# A Nanobody Against a Helix and Strand of Cas2

The nanobody in this study covered a helix, the loop following it and a neighbouring strand on the CRISPR-associated endoribonuclease Cas2 from Burkholderiales. All structures and binding effects described here were computed, and none was measured.

Target sequence: MPADTLSTATERLHLIAFDVADDRRRYRLTRLLQRYGERVQESVFEAWMSAAQRGALLSAARGILHSTQDRLVCYALTGDEARRIRTMGCGRPVTPNPDFHLV

Starting nanobody: EVQLVESGGGLVQPGGSLRLSCTTSTSGKPVEENGWYRQAPGKQRELVASITRGGTTKYADSMKGRFTISRDNARNTVFLEMNNLTTEDTAVYYCNAEIEIAPDVWTIYWGQGTQVTVSS

Backbone model:
Amino acid sequence: MPADTLSTATERLHLIAFDVADDRRRYRLTRLLQRYGERVQESVFEAWMSAAQRGALLSAARGILHSTQDRLVCYALTGDEARRIRTMGCGRPVTPNPDFHLV
Amino acid sequence: EVQLVESGGGLVQPGGSLRLSCTTSTSGKPVEENGWYRQAPGKQRELVASITRGGTTKYADSMKGRFTISRDNARNTVFLEMNNLTTEDTAVYYCNAEIEIAPDVWTIYWGQGTQVTVSS
């Protein structure tokens, strides 16, 4: 059932950290990640995603990453964990959930 | 430590068949999704097929009807059955796995690849 007809799917904040050796692959990966979230550090994105969106993102990332030269790790945070994130310096605040719904 | 080992590649005549296997050794962590990719000489690596833990499959358009992906969850083994092979299927075939390595943490592991050569 499409989410737009009823209550929304549960989204959680994800942190995606990567280390990609090649400039072309890194560009492709960052373009992919930008569809889901925002870059918060040179190699770290924050993305509010449902489990289905996370699966789609990781599936697409598998097509980009080099098997021995690149790394990617995805962490999902609970609401409590997201609220406990601390930032320092000139970093931006934690990315707010653009699609959050109260039902 | 997670390791993926491919087997089943080799030399086959056009029109023939091969079955590739990829066994993932984990410390009890379930494999969330497997994929088979291939890379022919001079070409970019491409998806062949993928399968989720729940059995949902996806195939590249050019492989539909000839290739079948399946998995044995008890043995952490994913298979690619390849039928009606042509010389254009010659490539190194790689498996990968998306694994939840800790609660709410996912990463991707790759096998070393297995050569498939279709030649008369």

Residues are numbered sequentially along each chain, without an antibody numbering scheme. The nanobody's CDR3 paired with the target strand from Leu72 to Ala76, while CDR1, CDR3 and framework side chains met the target helix around Arg62. Each mutant was made from the baseline, meaning the best design so far, and compared with it.

## The helix face and the strand edge

With E33L and E98F, interaction with the target was predicted to be strongly disfavoured. Both binder glutamates had formed salt bridges with target Arg62, and Glu98 had also rested against target Leu58. The mutant could not be placed reliably, perhaps because two hydrophobic side chains left the arginine without a charged partner.

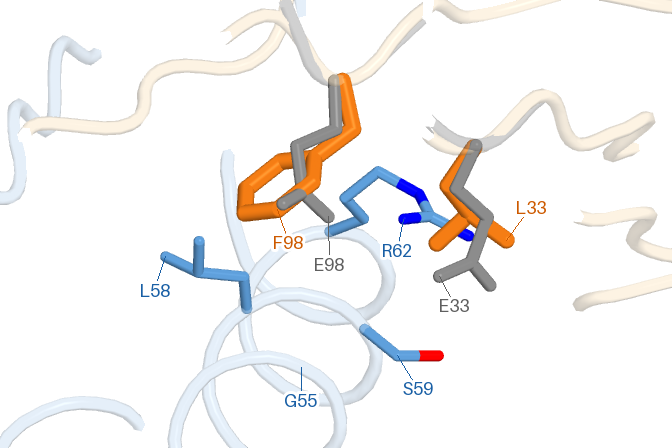
E33L and E98F overlaid on the baseline pose near target Leu58 and Arg62, with old side chains gray, new ones orange and target residues blue. These views use one predicted model apiece and draw its polar contacts as dashes; a bond that most other predictions lack is treated as absent in the text.

E33D and T56I were evaluated together, and the predicted effect on binding was highly unfavourable. Binder Thr56, in CDR2, had made no lasting contact, and the mutant's position was uncertain. Aspartate keeps the charge of binder Glu33 but is one methylene shorter, so it may have reached target Arg62 poorly.

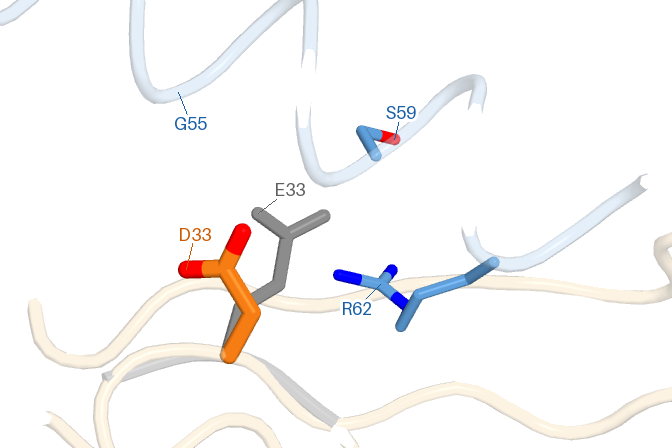
E33D overlaid on the baseline pose near target Ser59 and Arg62.

G35W with V105L yielded a binder expected to grip the target far less firmly than the baseline. Binder Gly35 had grazed target Arg62, while binder Val105 had lain against target Tyr75. No dependable complex emerged. An indole in place of a hydrogen could have caused crowding, although the leucine may also have contributed.

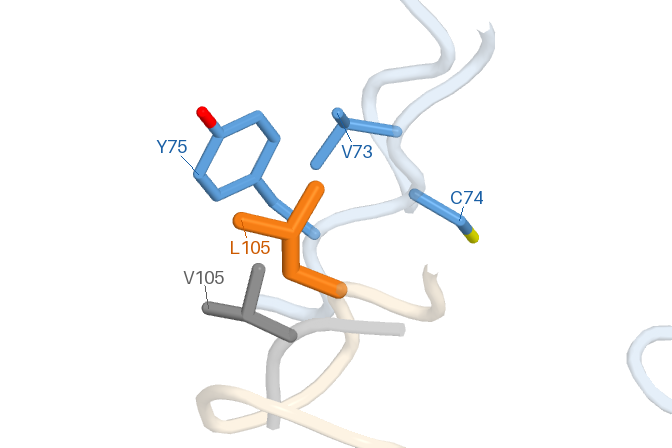
V105L overlaid on the baseline pose near target Val73 and Tyr75.

With N96L and D104R, binding was predicted to be severely compromised. Binder Asn96 had hydrogen-bonded to target Arg62, and binder Asp104 had made a salt bridge with target Arg12 and a backbone hydrogen bond with target Ala76. The new contacts were uncertain, but leucine's side chain cannot hydrogen-bond, and the incoming arginine may have repelled Arg12.

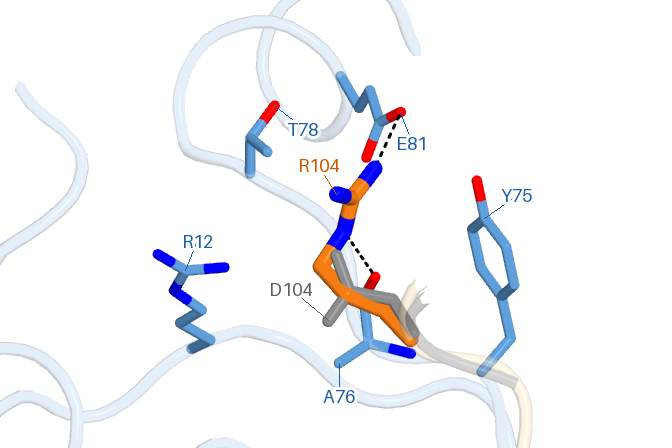
D104R near target Arg12, Tyr75 and Ala76.

Under E33R, G35R and T107Q, the modelled interaction was heavily disfavoured. Binder Thr107 had hydrogen-bonded to the backbone of target Leu72 and touched target Val73. The mutant had no reliable placement. Removing an acid and adding two arginines beside target Arg62 plausibly turned attraction into repulsion.

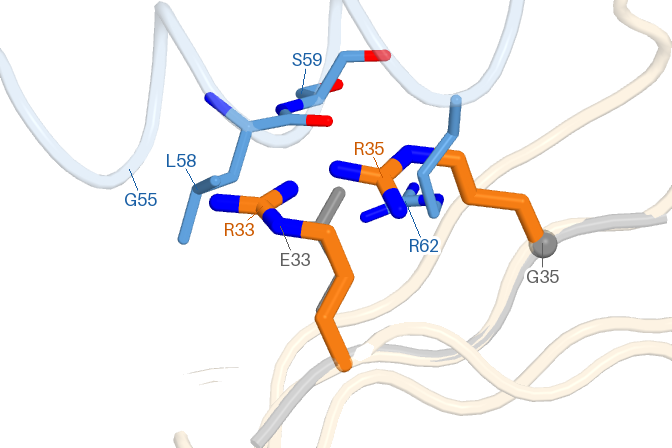
E33R and G35R overlaid on the baseline pose near target Ser59 and Arg62.

For N34E, V105I and T107R, the binding prediction was very unfavourable. Binder Asn34 had only brushed target Arg62, whereas the other two residues had lined the target strand. A long arginine may have been unable to copy threonine's short hydrogen bond, but no trustworthy structure was available to show this.

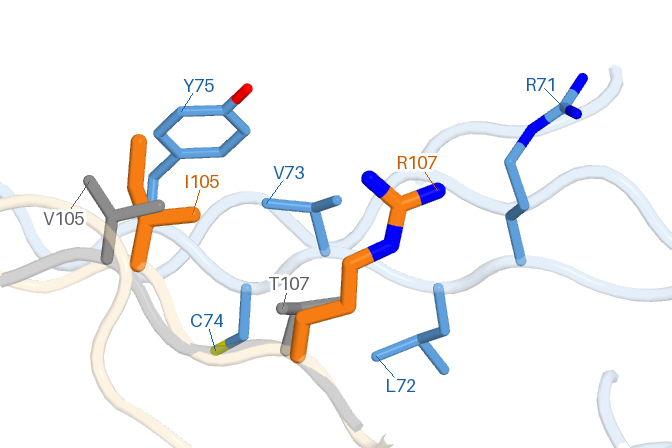
V105I and T107R overlaid on the baseline pose near target Arg71, Leu72 and Tyr75.

G35K and D104G gave a binder with a much weaker predicted grip. Glycine removed the carboxylate that had paired with target Arg12 and may have loosened CDR3, while lysine brought bulk and positive charge to a site near target Arg62. Either could explain why the bound orientation was left unresolved.

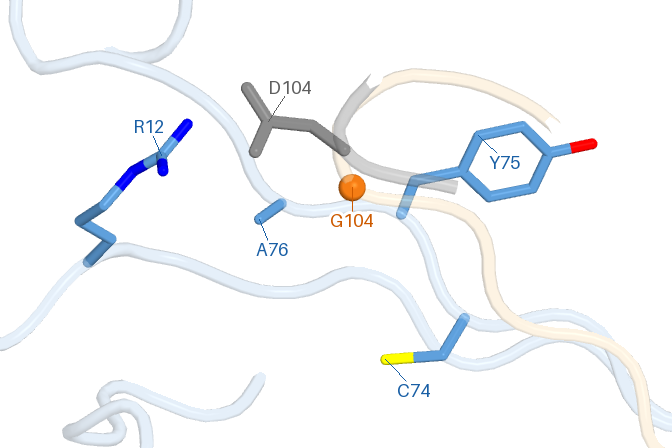
D104G overlaid on the baseline pose near target Arg12 and Ala76.

After E33D, T56S and I99V, binding was expected to be greatly impaired, and the starting design remained the baseline. Of these binder positions, only 33 had held a steady contact. The mutant could not be positioned with confidence, but a second setback involving aspartate suggested that pairing with target Arg62 depended on length as well as charge.

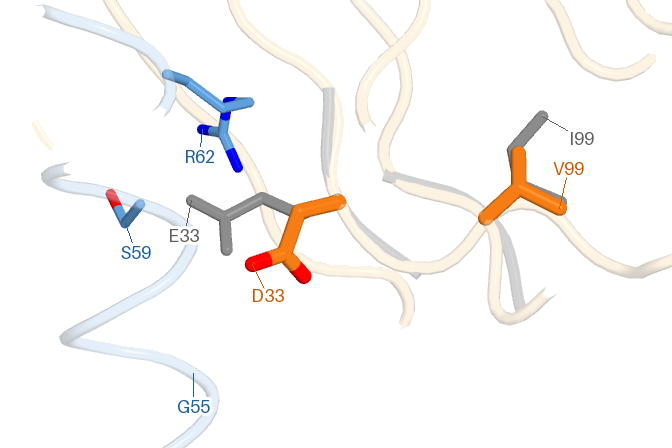
E33D and I99V overlaid on the baseline pose, with target Ser59 and Arg62.

## The rim around target Arg62

With E32I, N34D and E98A, interaction with the target was predicted to be favoured. Binder position 32 made no steady contact before or after, and Asp34 skimmed target Arg62 as asparagine had. Binder Ala98 gave up the salt bridge to Arg62 and the packing against target Leu58, keeping only a glancing contact with the arginine.

Elsewhere, binder Asn96 gained packing and a backbone hydrogen bond with Arg62, and binder Tyr37 gained a hydrogen bond to the backbone of target Gly63. The small alanine may have let the helix settle closer, though no substitution was tested alone. A salt bridge could thus be surrendered in a design that improved overall. All three substitutions entered the baseline.

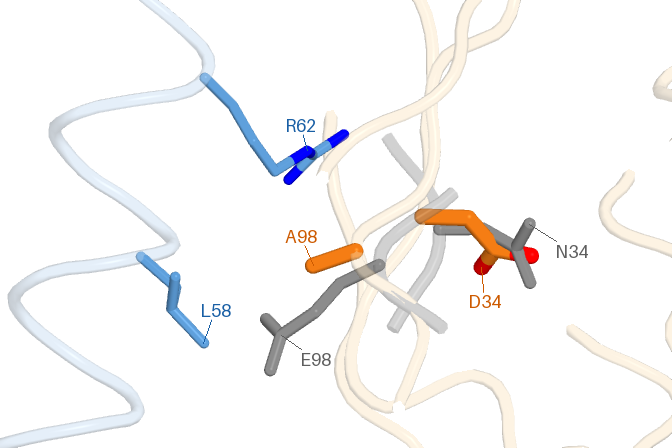
E98A and N34D near target Leu58 and Arg62.

D34Q and N96V were assessed next, and the computed effect was strongly unfavourable. Valine lacked the amide that binder Asn96 had offered target Arg62, and glutamine removed a nearby negative charge. The resulting complex was ill-defined, possibly because the arginine had lost too much polar support.

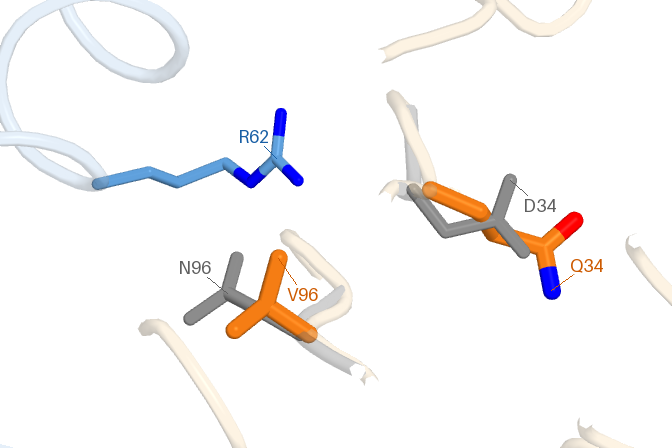
N96V and D34Q overlaid on the baseline pose near target Arg62.

D34E with A97V produced a binder predicted to hold the target far less firmly. Both original residues had made only marginal contact with target Arg62, and their larger replacements could not be located reliably. The contacts did not explain so large a loss.

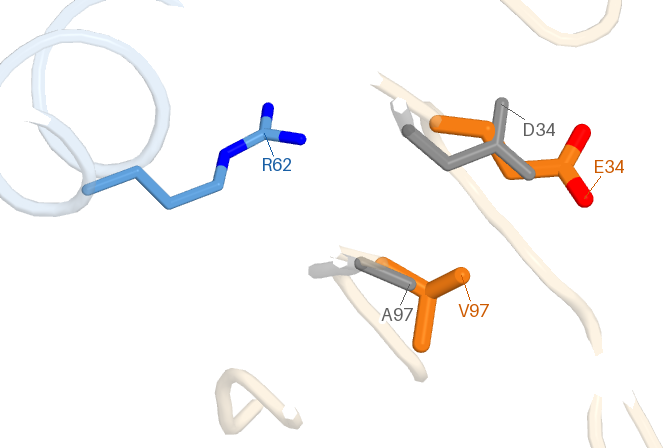
D34E and A97V near target Arg62.

## Between the helix and the strand

With P30I and W106F, binding was predicted to be greatly improved. Binder Trp106 had spanned helix and strand, touching target Arg54, Leu58, Cys74 and Ala76. Phe106 lost the Ala76 contact but kept the others, including the backbone hydrogen bond with Cys74. Binder position 30 had no steady contact in either form, while binder Lys58, in CDR2, gained a hydrogen bond to target Ser59.

The smaller ring may have fitted this junction better, or replacing proline may have relaxed CDR1. Their contributions could not be separated, and both substitutions joined the baseline.

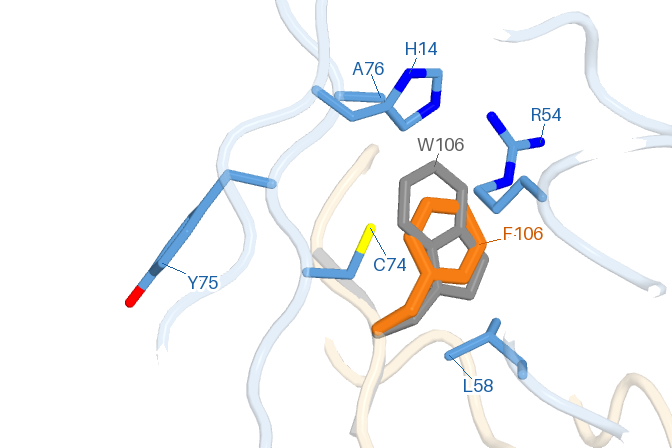
W106F near target Arg54, Leu58, Cys74 and Ala76.

Under D34R, A98G and V105N, the computed interaction was sharply disfavoured. Binder Asp34 and Ala98 had lightly touched the helix, and Val105 had leaned on target Tyr75. No convincing arrangement was found. Likely liabilities included a positive charge near target Arg62, a more flexible CDR3 and a polar amide against the tyrosine ring.

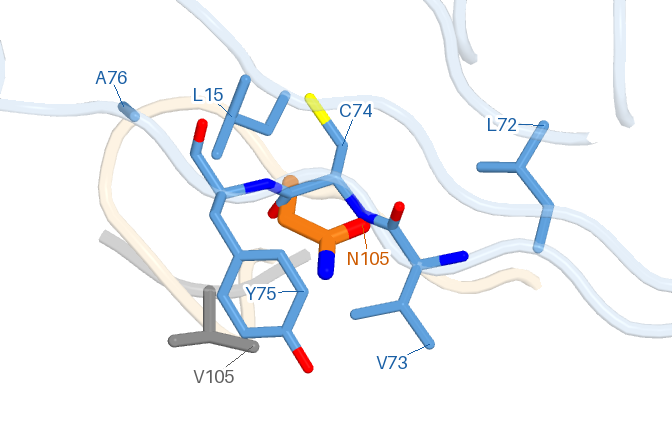
V105N overlaid on the baseline pose near target Val73 and Tyr75.

## Along the helix toward the loop

For N96L with I108M, the predicted effect on binding was highly unfavourable. In the baseline, binder Ile108 had nestled against target Ala61, Arg62 and Leu65, while binder Asn96 had hydrogen-bonded to Arg62. The mutant's contacts were indeterminate. Flexible methionine may have packed less well, but every mutant lacking Asn96 had fared badly, pointing to the lost amide.

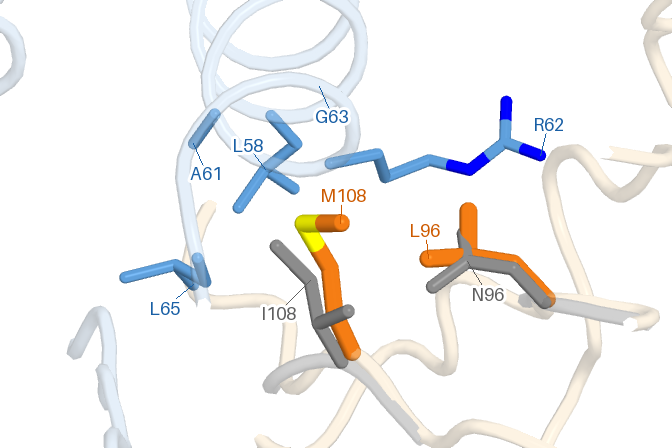
I108M and N96L overlaid on the baseline pose near target Ala61, Arg62 and Leu65.

E33Q, S50R and T107S yielded a binder with a far looser predicted grip. Binder Glu33 had engaged target Ser59 through a hydrogen bond and Arg62 through a salt bridge, and binder Ser50 had just reached Arg62. The new geometry was uncertain. Because serine preserved the hydroxyl at position 107, the lost acid and added arginine seemed the likelier causes.

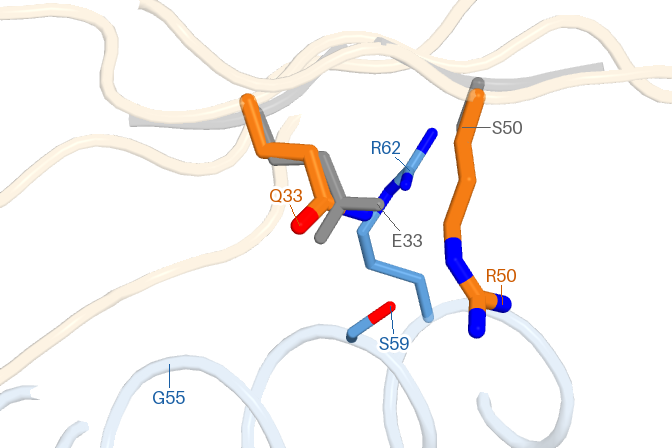
E33Q and S50R overlaid on the baseline pose near target Ser59 and Arg62.

With E33S, T107V and I108Y, binding was expected to be badly compromised. Serine could not replace the salt bridge to target Arg62, valine had no hydroxyl for the backbone of target Leu72, and tyrosine may have been too large for the site beside target Leu65. Without a credible bound structure, all three explanations stayed open.

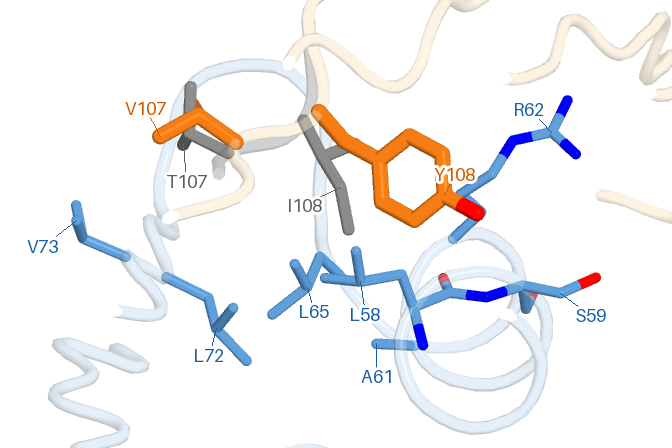
I108Y and T107V overlaid on the baseline pose near target Arg62, Leu65 and Leu72.

## The interface as a whole

The best design carried P30I, E32I, N34D, E98A and W106F. It was predicted to bind far better than the starting nanobody, and its interface was modelled with confidence.

Final nanobody: EVQLVESGGGLVQPGGSLRLSCTTSTSGKIVIEDGWYRQAPGKQRELVASITRGGTTKYADSMKGRFTISRDNARNTVFLEMNNLTTEDTAVYYCNAAIEIAPDVFTIYWGQGTQVTVSS

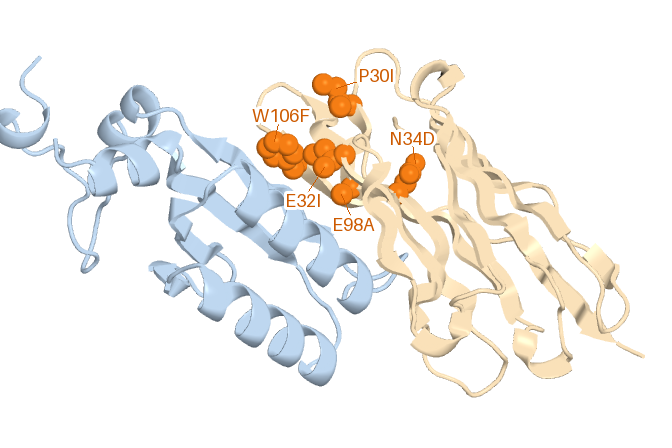
The final complex, with the target pale blue, the binder pale orange and side chains that differ from the start as orange spheres.

Because substitutions always came in groups, preferences at single positions remain inferences. On the helix, the predictions favoured surrounding target Arg62 with a long acidic side chain at binder position 33, an amide at 96, an aromatic ring at 37 and a branched hydrophobe at 108. Aspartate at 34 and alanine at 98 suited this arrangement.

Along the strand, they favoured binder Asp104 opposite target Arg12, a compact valine at 105 against target Tyr75, and threonine at 107 bonded to the backbone of target Leu72. An aromatic residue at binder position 106 linked helix and strand, with phenylalanine preferred when accompanied by Ile30.

The predictions argued against adding positive charge near target Arg62 or Arg12, shortening or neutralising binder Glu33, replacing binder Asn96 with a hydrophobe, and putting a large side chain in place of binder Gly35.